The target is ubiquitin-related modifier 1 from Pezizomycotina: MTTETLNIMVEFTGGLEMLFSDQRNHKLTIPQTDSKGDPVTVGWLVNYLCEEIMQDSRKDMFILDDHVRPGILVLINDADWELEGEASYVLQPNDNILFVSTLHGG

The starting design is an 89-residue minibinder: SGLSPEEIREMVREFREEDGEFLEELVRELAKYGVDLREEEEQLRAFLEMLRVKAENPTPENIEIARKTERVIELRLRRLEERLERLKQ

Here is the predicted structure of the unmutated complex.
Amino acid sequence: MTTETLNIMVEFTGGLEMLFSDQRNHKLTIPQTDSKGDPVTVGWLVNYLCEEIMQDSRKDMFILDDHVRPGILVLINDADWELEGEASYVLQPNDNILFVSTLHGG
Amino acid sequence: SGLSPEEIREMVREFREEDGEFLEELVRELAKYGVDLREEEEQLRAFLEMLRVKAENPTPENIEIARKTERVIELRLRRLEERLERLKQ
């Protein structure tokens, strides 16, 4: 069975990009469903970024207790992810997910 | 042309002061109804600090991030205020 995929853009700024090869923009091709057959969510994406994309061992600068750190701003297509269901938001084709922190003061 | 670095820092300082006071008020008022906002307050204070950091180096990118962050802060505070108003009724 061929797994259908999504194309999304993930953007890191405020210092987070240093965990991800100093790249701000990451165009990703990801599966539509996780290993359990459920639609992939932002929560799934956060784990995927840590396990498959991150080039730095300091995962705790991005996640805390399996959640995005409370000081990291998350925007889904320029909207506050709190309005969209946070980690439960189901990813859509061509979504833009922005993660911002103050890890780097510039 | 745009605002000077000093004007940007002043606007952010005023925003942080005003919305920081509003946040404190909402936390106190919602606590009277048994609502625990410690996590929400921690997040909003981190976002207010992000504004200060971005205003110290007001590049076009940092200004854009600050504007987005201000919008998030205002929206979350509005929702807390709406929650408080519903509890008062």

The site centres on a hydrophobic patch formed by target strand residues L73, L75 and V100. Around it lie target T13, loops carrying P70 and T102, and an acidic stretch comprising D78, D80 and E82. The binder's second helix presents F47 and M50 to the patch, while its third meets the acidic stretch with K68, R71, R76 and R79. All structures and binding outcomes here are computed predictions, not measurements.

Each variant is made from, and compared with, the best design so far, called the incumbent. Residues belong to the binder unless identified as the target's.

## Variant 1: F47Y

The F47Y variant falls far short of the incumbent in predicted binding. F47, on helix 2, rests against target L73, and with tyrosine there the binder has no reliably modelled placement. Tyrosine adds only a hydroxyl, which suggests that this hydrophobic spot accommodates a polar group poorly.

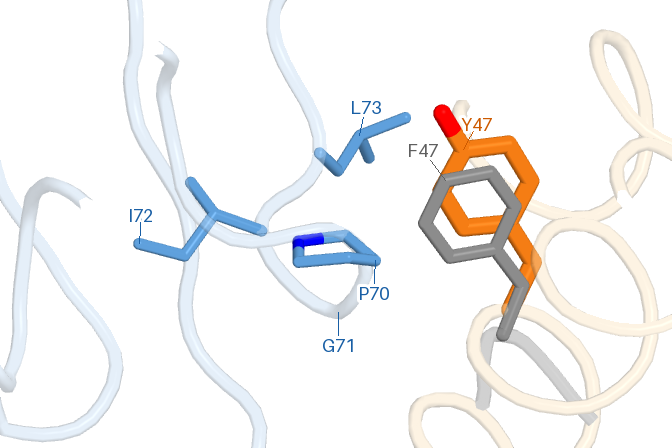
F47Y beside target P70, G71, I72 and L73, with the old side chain gray, the new one orange and target residues blue. In every panel, a dashed line is a polar contact in that particular model; a bond that most other predictions lack is treated as absent in the text.

## Variant 2: I65N

I65N greatly weakens predicted affinity. I65, on helix 3, lies against target T13, whereas the asparagine variant yields no dependable complex. A polar amide is probably a poor substitute for a hydrocarbon side chain that can cover threonine's methyl group.

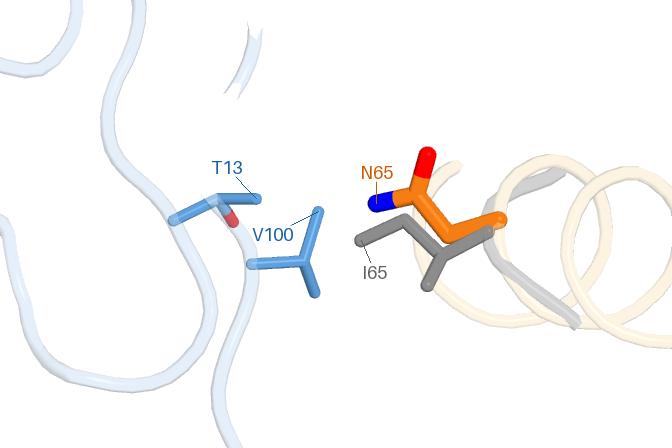
I65N near target T13 and V100, with the variant superimposed on the earlier design's pose.

## Variant 3: F47Y+N57S

With F47Y+N57S, the binder is predicted to bind far less tightly. Y47 touches target G71 as well as L73, but M50 loses target L73, E61 loses its hydrogen bond to target T13, and E40 approaches the like-charged target E82. Loop position 57 makes no lasting contact in either form. Given variant 1, tyrosine alone could account for the decline.

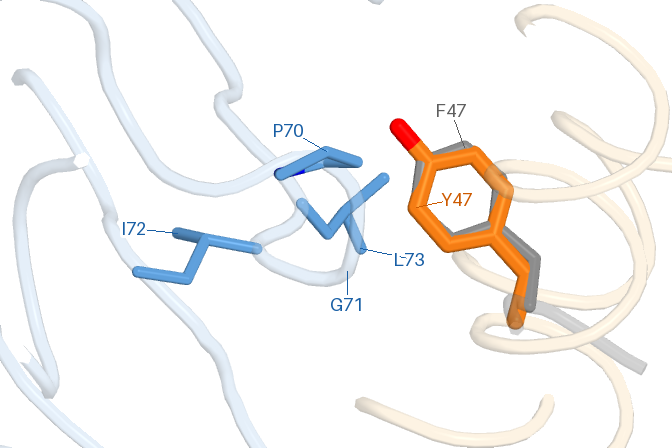
F47Y in the double mutant, with target P70, G71, I72 and L73.

## Variant 4: Y33A+Q43A+A66I

Between Y33A+Q43A+A66I and the incumbent, the predicted advantage goes to the incumbent. Q43, on helix 2, leans on target P70, which the shorter alanine hardly reaches, and I65 also parts from target T13. Positions 33 and 66 have no consistent target contact before or after. Lost packing is a plausible cause, although no mutation is tested separately.

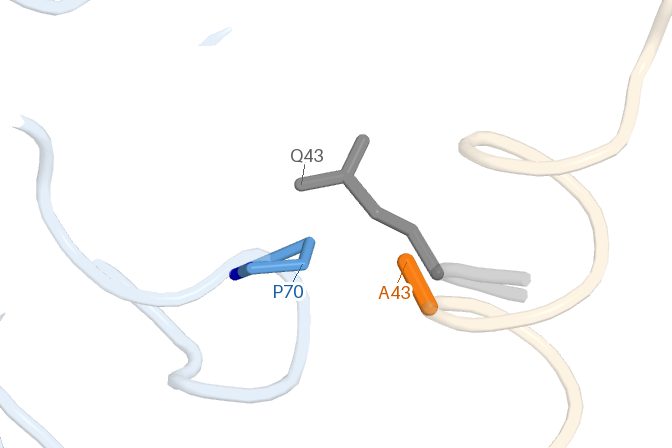
Q43A next to target P70.

## Variant 5: Q43Y

The Q43Y variant underperforms the incumbent in modelled binding by a wide margin. The glutamine's contact with target P70 gives way to an uncertain placement of the whole binder. Aromatic rings often stack well on proline, but this one may be too bulky or rigid for the space beside the loop.

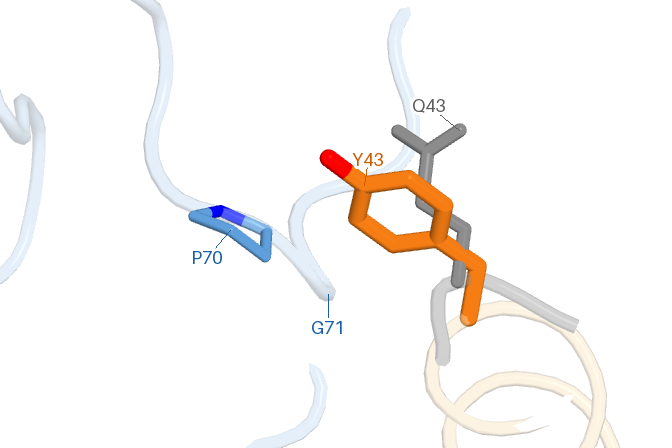
Q43Y beside target P70 and G71.

## Variant 6: I65Y

I65Y sharply lowers computed affinity. Where isoleucine fits against target T13, tyrosine leaves no trustworthy bound arrangement. Taken with I65N, this suggests that the position suits neither a short polar group nor a large ring tipped with a hydroxyl.

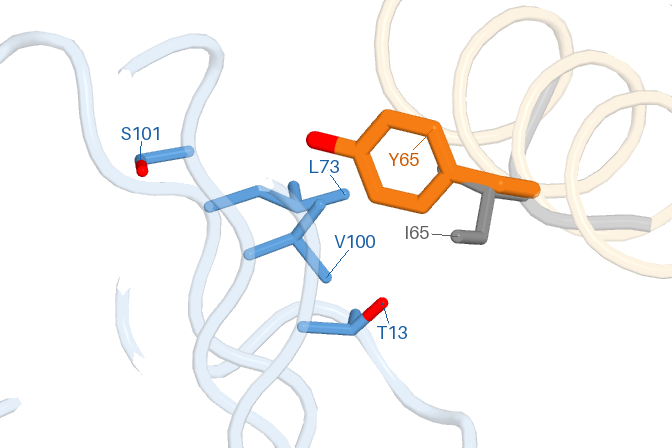
I65Y overlaid on the earlier design's pose, with target T13, L73, V100 and S101.

## Variant 7: Q43R+V53M

With Q43R+V53M, the binder is expected to hold the target less tightly. Both helix 2 positions keep their partners, target P70 for R43 and target T102 for M53. Elsewhere, A46 gains target G71 and E61 loses its hydrogen bond to target T13. These modest shifts do not clearly explain the result.

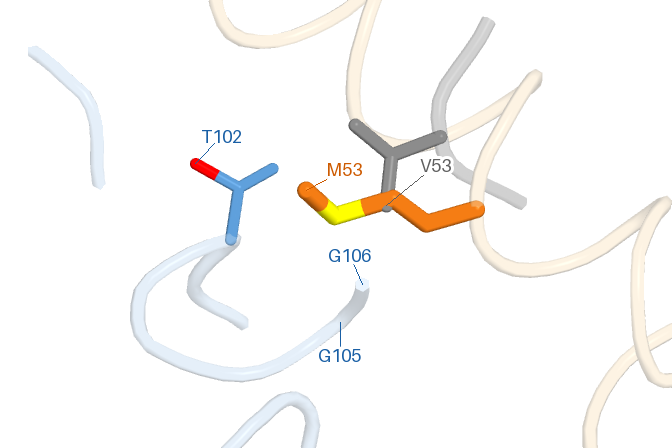
V53M with target T102, G105 and G106.

## Variant 8: T69A

Set against the incumbent, T69A has the advantage in predicted binding. Threonine and alanine alike only graze target L73 from helix 3. The differences arise nearby: K68 reaches target L98 and R71 forms a salt bridge with target D78, while E61 and I65 lose their contacts with target T13. Alanine is smaller and favors helices more than threonine does, so it may let the helix settle differently. T69A is carried forward.

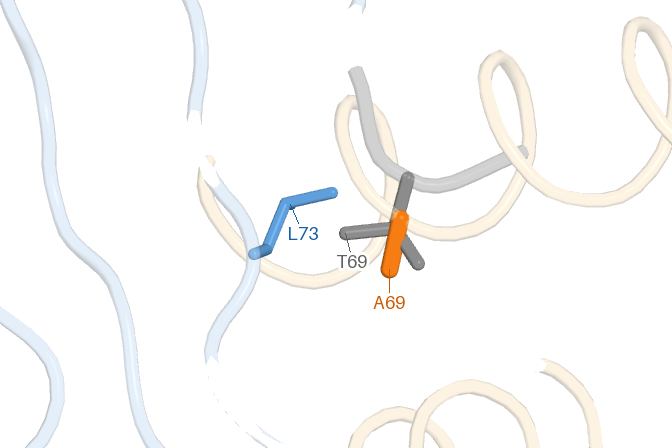
T69A near target L73.

## Variant 9: F47I+K54G+K68E

The F47I+K54G+K68E variant trails far behind the incumbent in computed binding. In the incumbent, F47 contacts target L73, K54 hydrogen-bonds to the backbone of target L103, and K68 lies along target L75 and L98 while pairing with target D78. The variant cannot be placed with confidence. Removing a ring, putting flexible glycine in a helix and facing an aspartate with negative charge could each contribute.

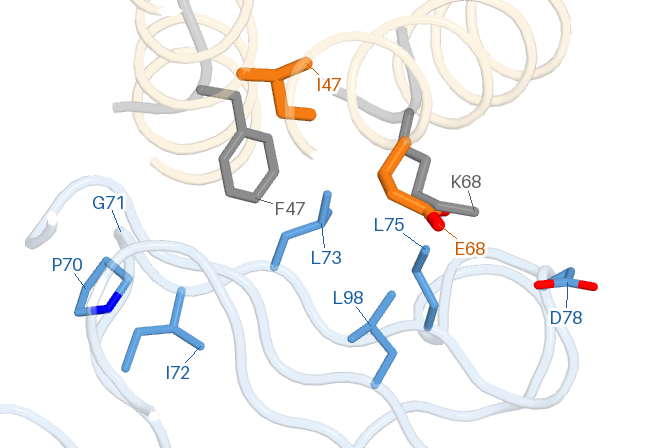
K68E and F47I, with target residues including L73, L75, D78 and L98.

## Variant 10: K54F+L75E

K54F+L75E improves predicted affinity. On helix 2, position 54 trades its hydrogen bond to target L103 for packing against target G14 and V100. On helix 3, binder L75 rests on target L83, whereas E75 only brushes target D80 and L83. Q43 gains a hydrogen bond to the backbone of target P70, M50 reaches target I72, and I65 regains target T13, although the K68 and R71 contacts gained with T69A disappear.

The new ring plausibly extends the hydrophobic interface, since glycine leaves room for close approach, but its effect cannot be separated from that of L75E. Both mutations join T69A in the incumbent.

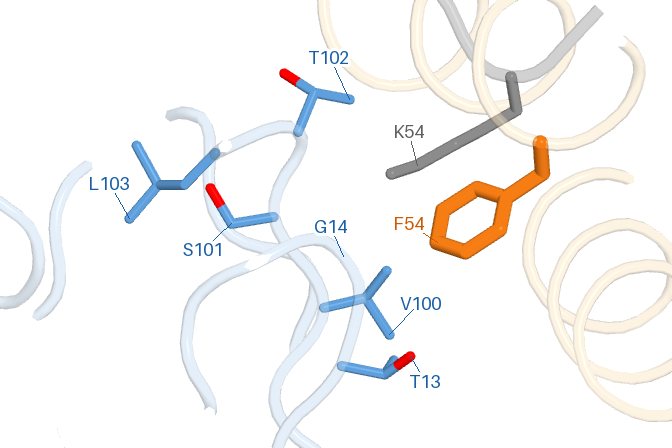
K54F among target T13, G14 and V100 through L103.

## Variant 11: E24D

With E24D, the binder is predicted to bind about as tightly as before. Neither acid engages the target from this helix 1 position, and the charge is conserved. A46 picks up target G71 while Q43 loses its hydrogen bond to target P70, with little apparent net effect. The mutation is not kept.

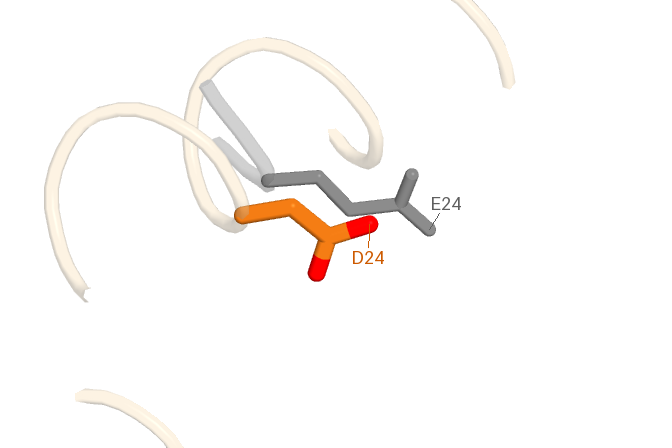
E24D, with no target residue near enough to be drawn.

## Variant 12: F47N+M50W

The modelled comparison with F47N+M50W strongly favors the incumbent. N47 still touches target L73. W50 keeps target V100, S101 and T102, adding target G14 and a hydrogen bond to the S101 backbone, but it gives up methionine's contacts with target I72 and L73. V53 also loses target T102, while V72 gains target L75. Poorer hydrophobic coverage around target L73 may outweigh the new contacts, and either mutation could be responsible.

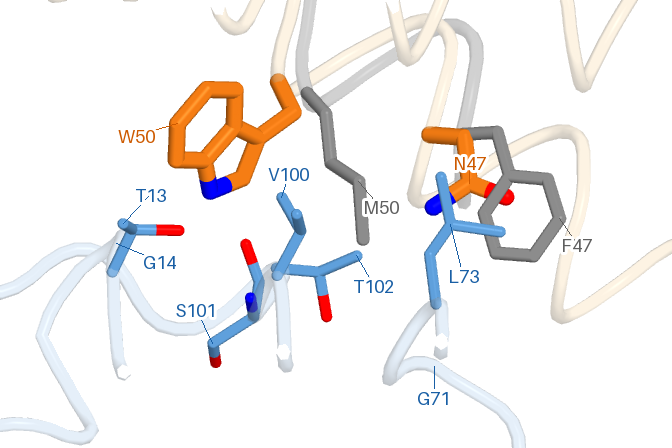
M50W and F47N, with target residues including G14, L73, V100, S101 and T102.

## Variant 13: Q43A+E49R+M50G

The Q43A+E49R+M50G variant underperforms the incumbent in predicted binding. A43 stays against target P70 without the hydrogen bond, and position 49 shifts a glancing contact from target T102 to G105. Glycine removes the methionine side chain that spans target I72, L73 and V100 through T102, and merely skims target T102 and G105. F47 now reaches target V100, S101 and T102, perhaps making up part of the loss.

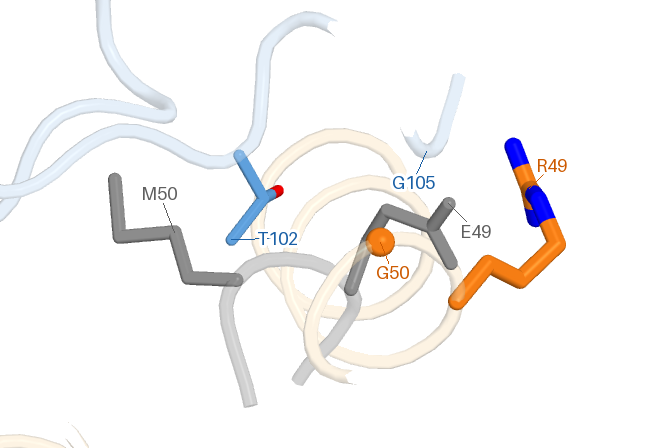
M50G and E49R near target T102 and G105, with the old binder superimposed on the new pose.

## Variant 14: R38S+A66I+R67Y

R38S+A66I+R67Y raises computed affinity. Position 38 on helix 2 and positions 66 and 67 on helix 3 make no sustained target contact before or after, and M50 loses target I72, so the contacts do not explain the gain. An effect on the binder's own packing or charge is possible. A66I also occurs in variant 4, but neither variant isolates it. All three mutations enter the incumbent.

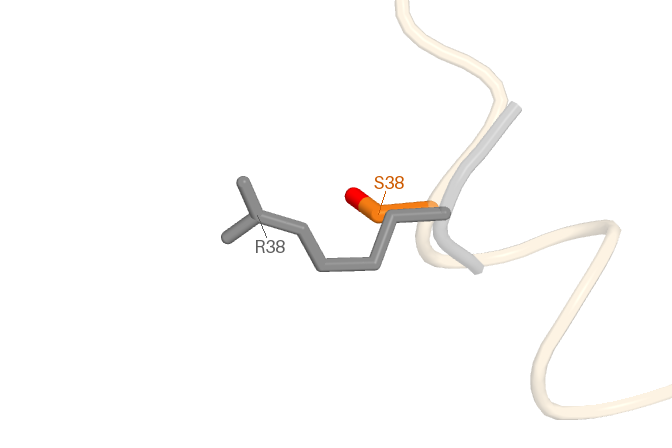
R38S, with no target residue close enough to show.

## Variant 15: R79K

With R79K, the binder is expected to bind about as tightly as the incumbent. R79, on helix 3, forms salt bridges with target D80 and E82 and lies against target L83. Lysine retains only the bridge to target E82, while F54 gains target T13. Keeping the positive charge may be sufficient here. The incumbent retains R79.

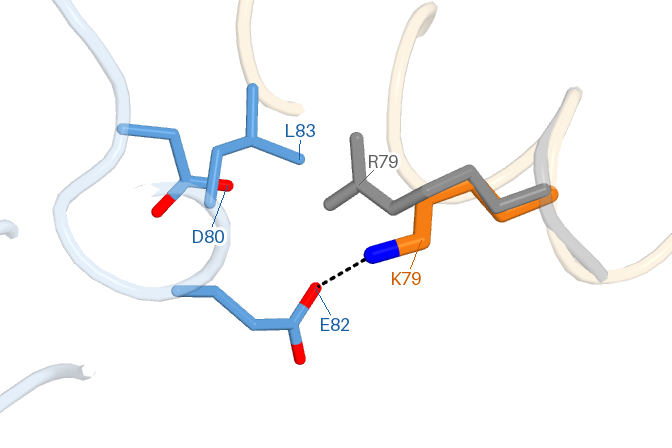
R79K beside target D80, E82 and L83.

## Variant 16: I65M

I65M and the incumbent are roughly tied in predicted binding. Methionine preserves isoleucine's contacts with target T13 and V100 and adds target L98. F54 gains target T102, K68 regains target L98, and R71 again bridges to target D78, but Q43 loses its hydrogen bond and M50 leaves target S101. Unlike asparagine and tyrosine, tried in the starting design, methionine is both nonpolar and flexible, which may explain why it is tolerated. The incumbent keeps I65.

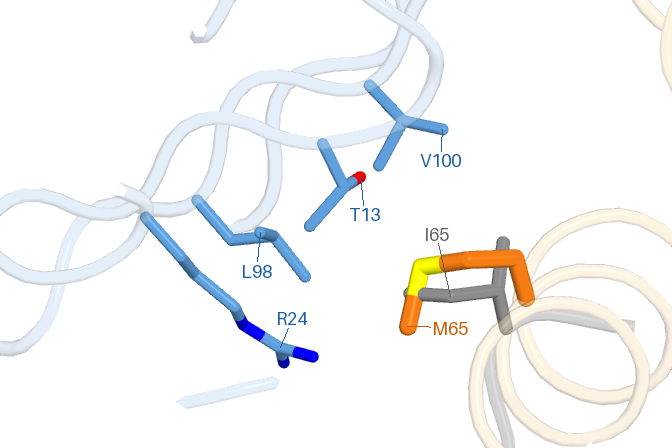
I65M with target T13, R24, L98 and V100.

## Variant 17: K68S

The K68S variant parallels the incumbent in modelled binding. Serine gives up lysine's salt bridge with target D78 and scarcely reaches target L75, while F54 gains target T13. The bridge thus seems dispensable in this design, perhaps because ion pairs near solvent often add little net stability. The incumbent is unchanged.

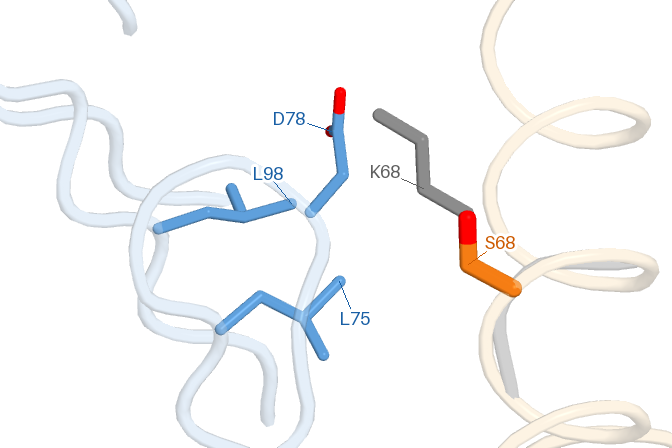
K68S near target L75, D78 and L98.

## The resulting design

The best design overall is variant 14, which carries R38S+K54F+A66I+R67Y+T69A+L75E. It is predicted to bind far better than the starting design, and its interface is modelled with confidence.

Its sequence is: SGLSPEEIREMVREFREEDGEFLEELVRELAKYGVDLSEEEEQLRAFLEMLRVFAENPTPENIEIIYKAERVIEERLRRLEERLERLKQ

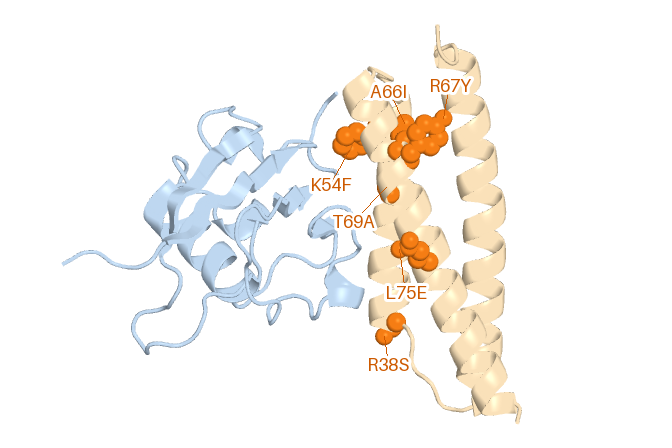
The whole final complex, with the target pale blue, the binder pale orange and side chains that differ from the start as orange spheres.

The predictions favor a binder that covers target L73 and V100 with well-fitted hydrophobic side chains. Phenylalanine at 47 meets target I72 and L73, methionine at 50 stretches from target L73 to T102, and valine at 72 adds to the cover. Phenylalanine at 54, introduced together with L75E, extends this surface to target G14. Position 65 suits isoleucine or methionine against target T13 and V100. At the margins, glutamine is favored at 43 beside target P70, and alanine is preferred to threonine at 69.

Opposite target D78, D80 and E82, the favored design keeps basic residues, including R71, R76 and R79. This region appears more forgiving: it accepts lysine at 79, serine at 68 and even E75 near target D80, although positions 71, 72 and 76 remain untested. The clearest things to avoid, according to the predictions, are tyrosine at 43, 47 or 65 and asparagine at 65. Other replacements of Q43, F47 or M50, and charge reversal at 68, also fare poorly, though that evidence comes only from combined mutations.